The starting design was a helical minibinder of 78 residues that found no dependable placement on its target, inosine 5'-monophosphate dehydrogenase from the PVC group. Binding was never measured, and all structures and effects described here came from computational prediction.

Target sequence: MFVRDILKVKGSKVYSINPDTMLSDVVDRLVSHNCGSLVVRNEAGDMIGIVTERDILKACAAKVGLLHELSTEKYMSTRLVTGLPDETIAVVMGRMTEKRIRHLPIMENGKLAGMVSIGDIVKAQHQQLSVENHYLKNYIQS

Starting binder sequence: MPKEDLEELRELAEEADPDDFDRVILRFIKKQQGRFRKAIRGSDDPKERKEFKEEFMEMMAEIAEEFEEEFEEEDENQ

Modelled complex:
């Protein structure tokens, strides 16, 4: 099974925001779009980061302020590891585990083609091999 | 945070699929954020507004402490 197979089922839509967006608005968008991540783009349209549900939770744990006072650019992930549509889910899962990441932007021909999460991989494996969610939970927690 | 609210969050998190866990917590945070913003906007007293802000921050810290195991990975992850 390849990453492109996940994108066919999940869809390729990735929502974007600017780096000045406040984390309270990020929460609203993640919930309204029912997604785990948003791409952060500069004025030129370049992908400069991603902000995830986990970034929000980490900001809350740090007790640094109210979410409407905290900007995306200070809490977003900027060390972006990416994947390709023709990679296998096994290779991608190994990379995400090794680098301790939960969301992987998928690039095709220099453009963002979609986003894959650990949860997307679990769902795909469950459909193909009836793999139980214990496998992925144990692998992520290690 | 009121014990009833924390217990509700625990039940929702325990029933969630593993891939939905963070989203369940995020929906709860959104709900509480709305409540506190409404309370702050409805107050003319700066002392009371500060108290509401502090209460919200304490609630966020309680949520983080409750689900600390989900944050064991310390890398700057995407």
């Amino acid at each position: 099974m390849f990453v492109r197979d996940i994108l066919k089922v999940k869809g390729s839509k990735v929502y974007s925001i600017n780096p000045d967006t406040m984390l309270s608005d990020v929460v609203d968008r993640l919930v309204s779009h029912n997604c785990g991540s948003l791409v952060v783009r500069n004025e030129a349209g370049d992908m400069i980061g991603i902000v995830t549900e986990r970034d929000i939770l980490k900001a809350c744990a740090a007790k640094v302020g109210l979410l409407h006072e905290l900007s995306t650019e200070k809490y977003m992930s900027t060390r972006l590891v990416t994947g390709l549509p023709d990679e296998t889910i096994a290779v991608v899962m190994g990379r995400m585990t090794e680098k301790r990441i939960r969301h992987l932007p998928i690039m095709e021909n220099g453009k963002l083609a979609g986003m894959v999460s650990i949860g997307d991989i679990v769902k795909a494996q469950h459909q193909q091999l009836s793999v139980e969610n214990h496998y992925l939970k144990n692998y992520i927690q290690s | 945070m009121p014990k009833e609210d924390l217990e509700e969050l625990r039940e929702l998190a325990e029933e969630a699929d593993p891939d939905d866990f963070d989203r369940v917590i995020l929906r709860f945070i959104k709900k509480q954020q709305g409540r506190f913003r409404k309370a702050i906007r409805g107050s003319d007293d700066p002392k009371e507004r500060k108290e509401f802000k502090e209460e919200f921050m304490e609630m966020m810290a309680e949520i983080a402490e409750e689900f600390e195991e989900e944050f064991e990975e310390e890398d700057e992850n995407q």

Each mutant was made from, and compared with, the parent sequence, meaning the best design at that point. All swaps were in the binder.

The first mutant carried R23→T in helix 2, where the arginine had no assignable partners. Binding was expected to decrease relative to the parent sequence. The mutant also lacked a reliable placement, so contacts could not explain the decline.

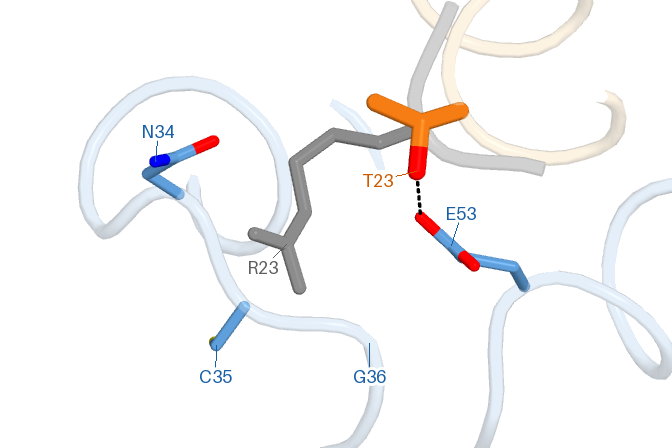
R23→T near target N34, C35 and E53, with the old side chain in gray, the new one in orange and target residues in blue. Throughout, dashed lines are the polar contacts of just the one model drawn; the discussion ignores those that don't recur across predictions.

The next mutant combined D22→N in helix 2, F56→A in helix 3 and N77→D in a loop, all without established contacts. With these swaps applied, predicted binding went down. The complex stayed uncertain, and no single swap could be blamed.

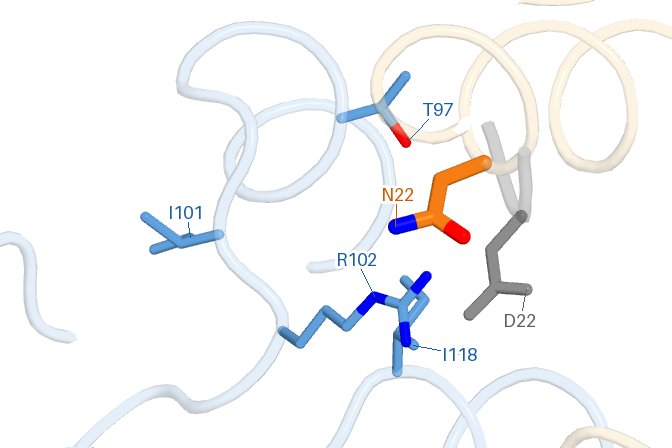
D22→N with target T97, I101, R102 and I118, the old binder superimposed on the new pose.

R37→H replaced a helix 2 arginine whose partners were likewise undefined. As far as modelled binding went, the swap was neutral, and it was not kept. Histidine left the binder's position unresolved.

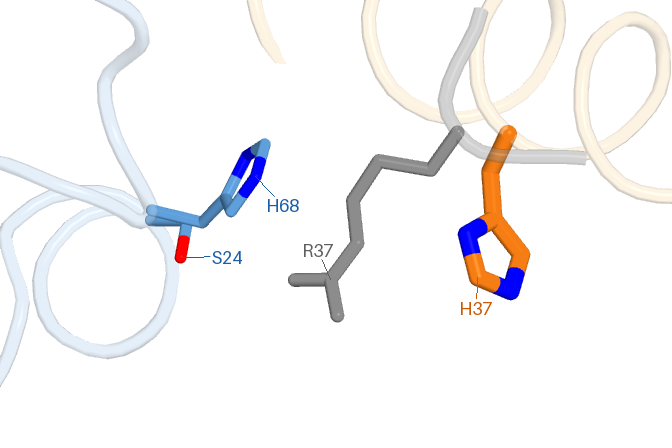
R37→H with target S24 and H68.

E73→A removed a helix 3 carboxylate that had no known partner. The modelled complex suggested essentially unchanged binding. No trustworthy arrangement emerged, and the parent sequence was retained.

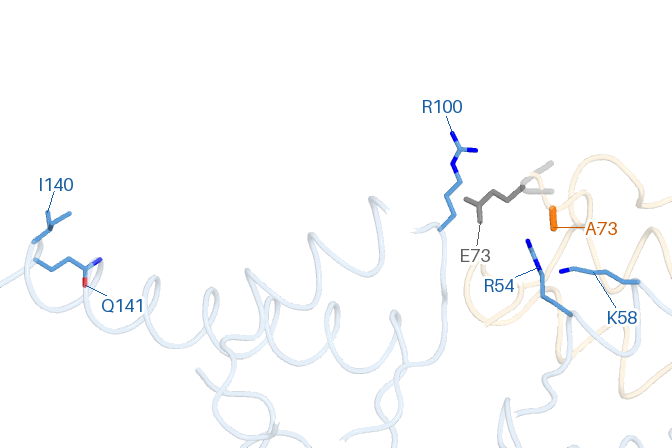
E73→A with target R54, K58 and R100.

R23→D reversed the charge at position 23, still without a defined interface. The predicted effect on binding was negative. As with threonine, the placement was too uncertain to support a structural explanation.

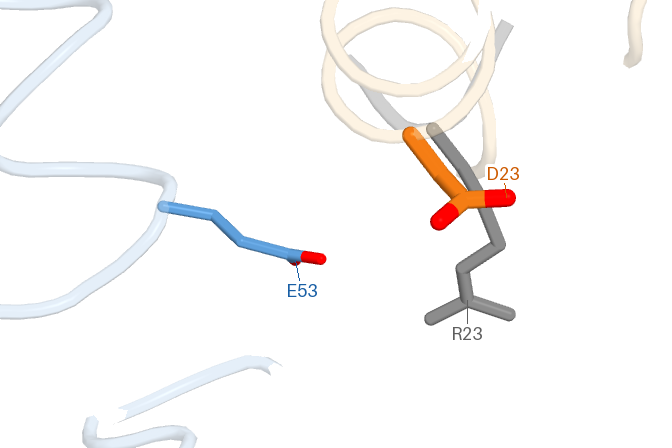
R23→D with target E53, the old binder superimposed on the new pose.

L26→M exchanged a branched helix 2 side chain, its contacts undetermined, for a longer, unbranched one. Compared with the parent sequence, the mutant showed a large gain in predicted affinity, and the swap was carried forward. The binder now had a well-defined position, with M26 resting against target E53, I56 and L57. Flexible methionine probably fitted this largely nonpolar stretch of target helix in a way that leucine could not.

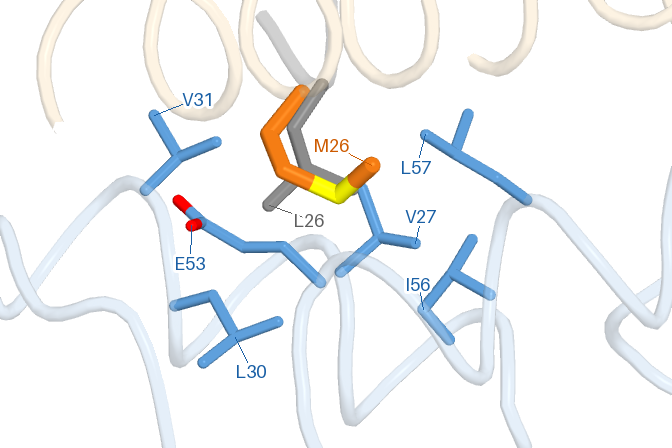
L26→M with target V27, L30, V31, E53, I56 and L57.

E68→L replaced a helix 3 glutamate that made no consistent contact with the target. Binding was expected to increase, and this mutant became the parent sequence. L68 lay against target L57 and K58, while binder R37 lost its salt bridge to target D28 and binder E74 left target R100. Covering the target's leucine and the hydrocarbon stem of its lysine apparently outweighed those losses.

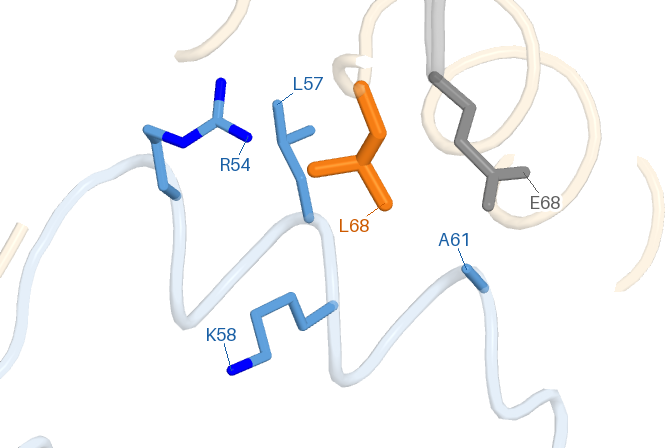
E68→L with target R54, L57, K58 and A61, the old binder superimposed on the new pose.

L68→G removed the side chain that met target L57 and K58. With glycine in place, predicted binding went down, so leucine stayed. G68 held no lasting contact. Binder F71 reached target L57, but binder A64 lost that residue and binder F36 lost target L66. Since both glycine and glutamate fell short of leucine, nonpolar bulk seemed to matter here, although glycine may also have weakened the helix.

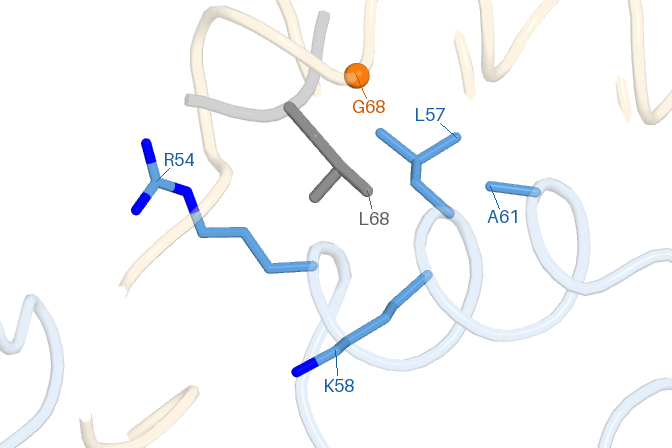
L68→G with target R54, L57, K58 and A61.

R23→Q altered an arginine that by now formed a salt bridge with target E53, hydrogen-bonded to the backbone of target N34 and leaned on N34 and C35. For predicted binding the swap was neutral, and the parent sequence stood. Q23 hydrogen-bonded to target E53 and to the backbone of L30 and C35, while still touching N34. The amide's hydrogen bonds evidently could stand in for the charged pairing.

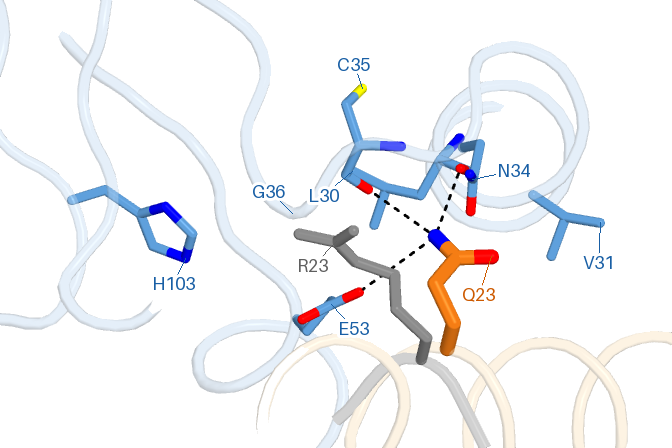
R23→Q with target L30, N34, C35 and E53.

R23→V, K30→F and F67→Y were introduced together. In the parent sequence, R23 engaged target N34, C35 and E53, K30 lay on target V31, and F67 grazed target R54. The modelled complex suggested much looser binding. V23 only brushed target N34, F30 sat on target V27 and D28, and Y67 skimmed target L57. Binder Q33 gained hydrogen bonds to target D28 and the S24 backbone, while binder F36 left target L66. Losing the polar bonds at position 23 was a plausible cause, but valine was not tested alone.

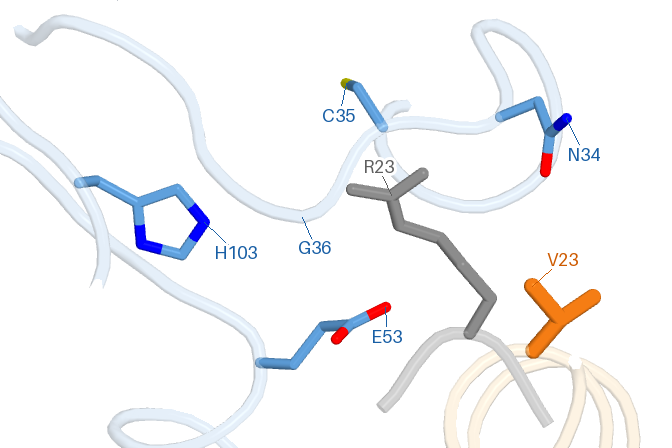
R23→V with target N34, C35 and E53.

E74→K reversed the charge of a helix 3 residue that no longer held any regular target contact. Its computed effect on binding was neutral, and it was not adopted. Lysine found no stable partner either, which probably explained why charge mattered so little there.

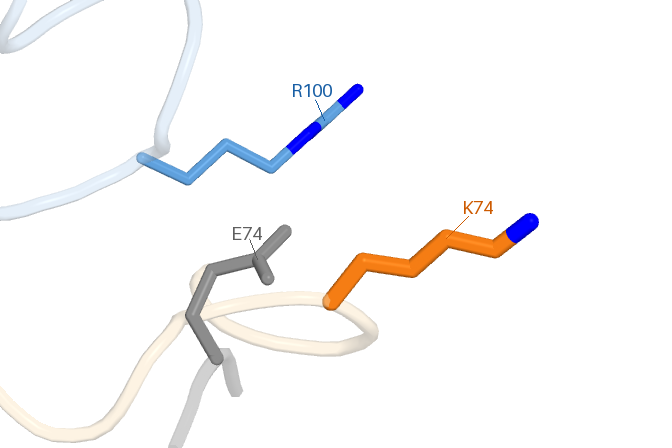
E74→K with target R100, the old binder superimposed on the new pose.

Another mutant joined R23→Q with M57→K and A64→G in helix 3. Beforehand, R23 engaged target N34, C35 and E53, M57 covered the target loop at K63, G65 and L66, and A64 sat against target L57, C60 and A61. The mutant showed a gain in predicted affinity over the parent sequence, and all three swaps were carried forward.

Q23 repeated its earlier hydrogen bonds, K57 kept target K63 and G65 but not L66, and G64 made only glancing contact with alanine's former partners. Elsewhere, binder Q33 hydrogen-bonded to the target S24 backbone, binder E65 met target A61, and binder F36 moved from target L66 to H68. Because R23→Q alone had been neutral, the gain presumably involved one or both helix 3 swaps, perhaps through a small resettling of the helices.

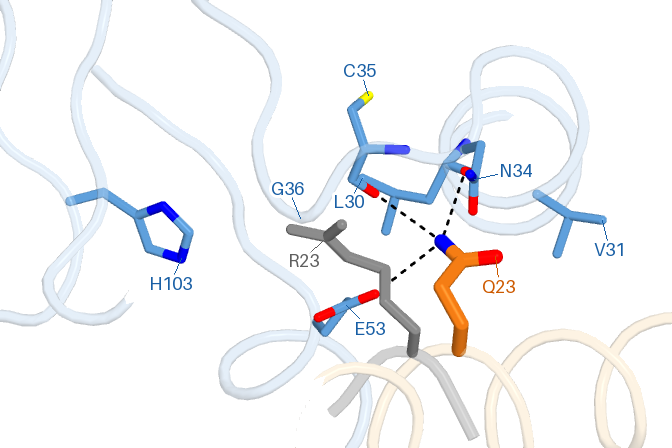
R23→Q in the triple mutant, with target L30, N34, C35 and E53.

A61→H enlarged a binder helix 3 residue that touched target K63. Binding was expected to stay level with the parent sequence, which was retained. H61 kept that contact and hydrogen-bonded to the backbone of the target's own A61, while binder E65 lost its contact with that alanine. The gain and loss may have cancelled.

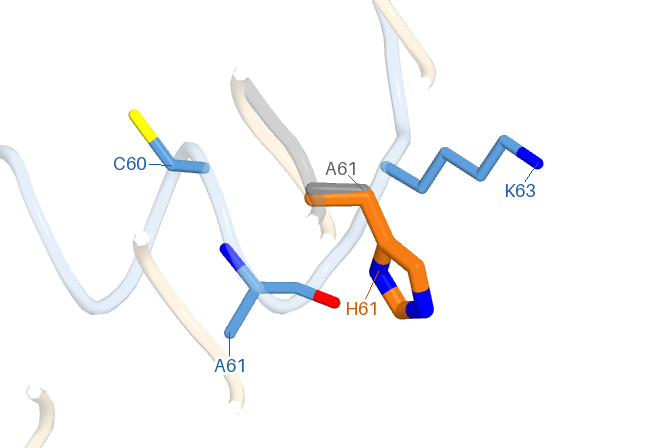
Binder A61→H with target C60, A61 and K63.

I29→A in helix 2 was combined with E65→R and F67→I in helix 3. I29 had rested on target V27 and E65 on target A61, while F67 had just reached target L57. With these swaps applied, predicted binding fell sharply. The binder could no longer be placed reliably, so new contacts could not be assigned. Reduced nonpolar cover of target V27, or an added positive charge near target K63, might have contributed, but the swaps were not separated.

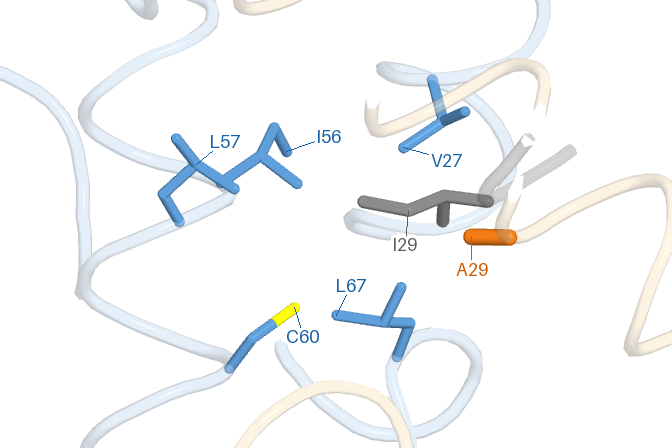
I29→A with target V27, I56, L57, C60 and L67, the mutant superimposed on the earlier design's pose.

K53→R, M60→L and F67→M all lay in helix 3, where K53 contacted target L66, M60 contacted target C60 and F67 grazed target L57. For modelled binding, the combination was detrimental. R53 kept target L66 and added a salt bridge to target E69, L60 met target C60 and L67, and M67 settled against target L57. Binder Q33, however, lost its hydrogen bond to the target S24 backbone. The contacts, which looked richer at the swapped positions, did not readily explain the decline.

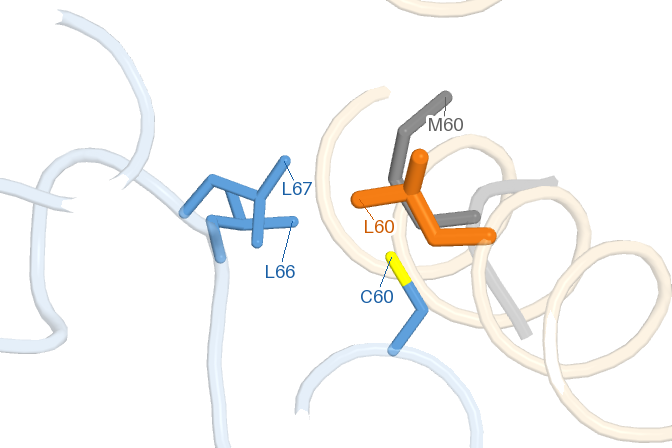
M60→L with target C60, L66 and L67.

K57→F put an aromatic ring in place of the lysine lying along target K63 and G65. The modelled complex suggested no appreciable change in binding, and lysine was kept. F57 additionally reached target L66, and binder Q33 met target V27. The salt bridge to target K63 passed from binder E58 to E65, which left target A61, and binder K30 lost target D28. The interface appeared to trade contacts without net benefit.

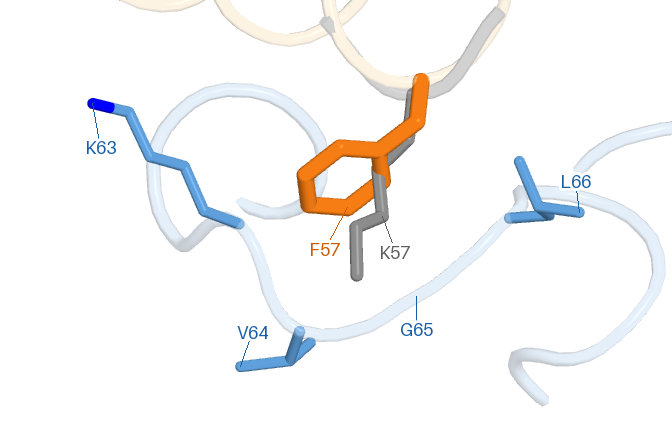
K57→F with target K63, V64, G65 and L66.

K30→G, E54→K and K57→H were made together. K30 had touched target D28 and V31, E54 had no persistent partner, and K57 had lain along target K63 and G65. The predicted effect on binding was neutral, and the swaps were not kept. G30 scarcely reached target V27, K54 stayed unengaged, and H57 contacted target K63, G65 and L66. Binder M26 spread onto target V27 and L30, and binder E65 formed a salt bridge with target K63. These gains may have offset losses at binder Q23, which gave up target N34 and its bonds to the L30 and C35 backbone.

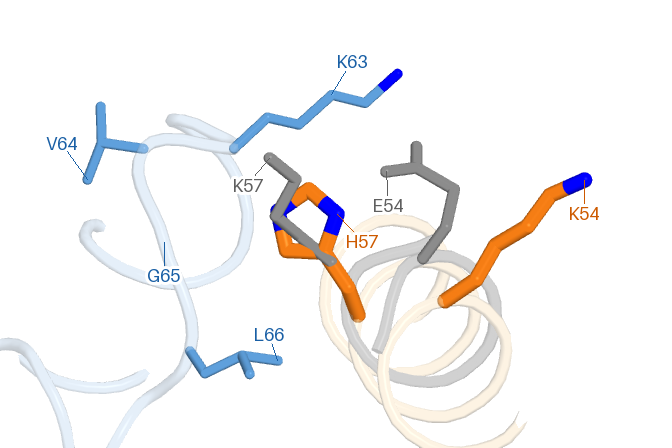
K57→H and E54→K with target K63, V64, G65 and L66.

The best design overall carried R23→Q, L26→M, M57→K, A64→G and E68→L. It was predicted to bind far better than the starting design, through a confidently modelled interface.

Final binder sequence: MPKEDLEELRELAEEADPDDFDQVIMRFIKKQQGRFRKAIRGSDDPKERKEFKEEFKEMMAEIGEEFLEEFEEEDENQ

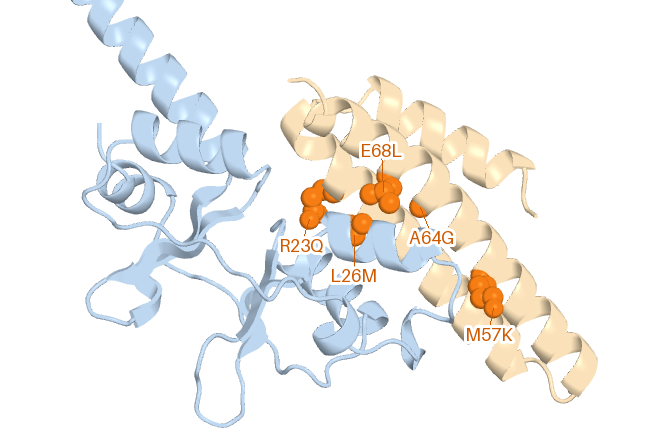
The final complex, with the target in pale blue, the binder in pale orange and side chains that differ from the start as orange spheres.

Taken together, the predictions favored a binder that laid helices 2 and 3 across the target's largely nonpolar surface around V27, I56, L57 and C60. The clearest preferences were for methionine at binder position 26, against target E53, I56 and L57, and for a nonpolar side chain such as leucine at 68, against target L57 and K58. Position 23 suited a long hydrogen-bond donor, arginine or glutamine, able to reach both target E53 and the backbone around N34 and C35. Binder I29, K30, Q33, F36, K53, M60 and E65 filled out the interface, and E58 paired with target K63, although their individual contributions were not established.

Beside the target loop from K63 to L66, binder position 57 accepted lysine or an aromatic ring, and 61 accepted alanine or histidine. Glycine at 64 was supported only in company with Q23 and K57. The predictions argued against glutamate or glycine at 68 and, less firmly, against short side chains at 23. Trimming I29 or replacing F67 also warranted caution, though those swaps were seen only in combinations. An added hydrogen bond or salt bridge at the edge of the interface was not by itself a sign of tighter predicted binding.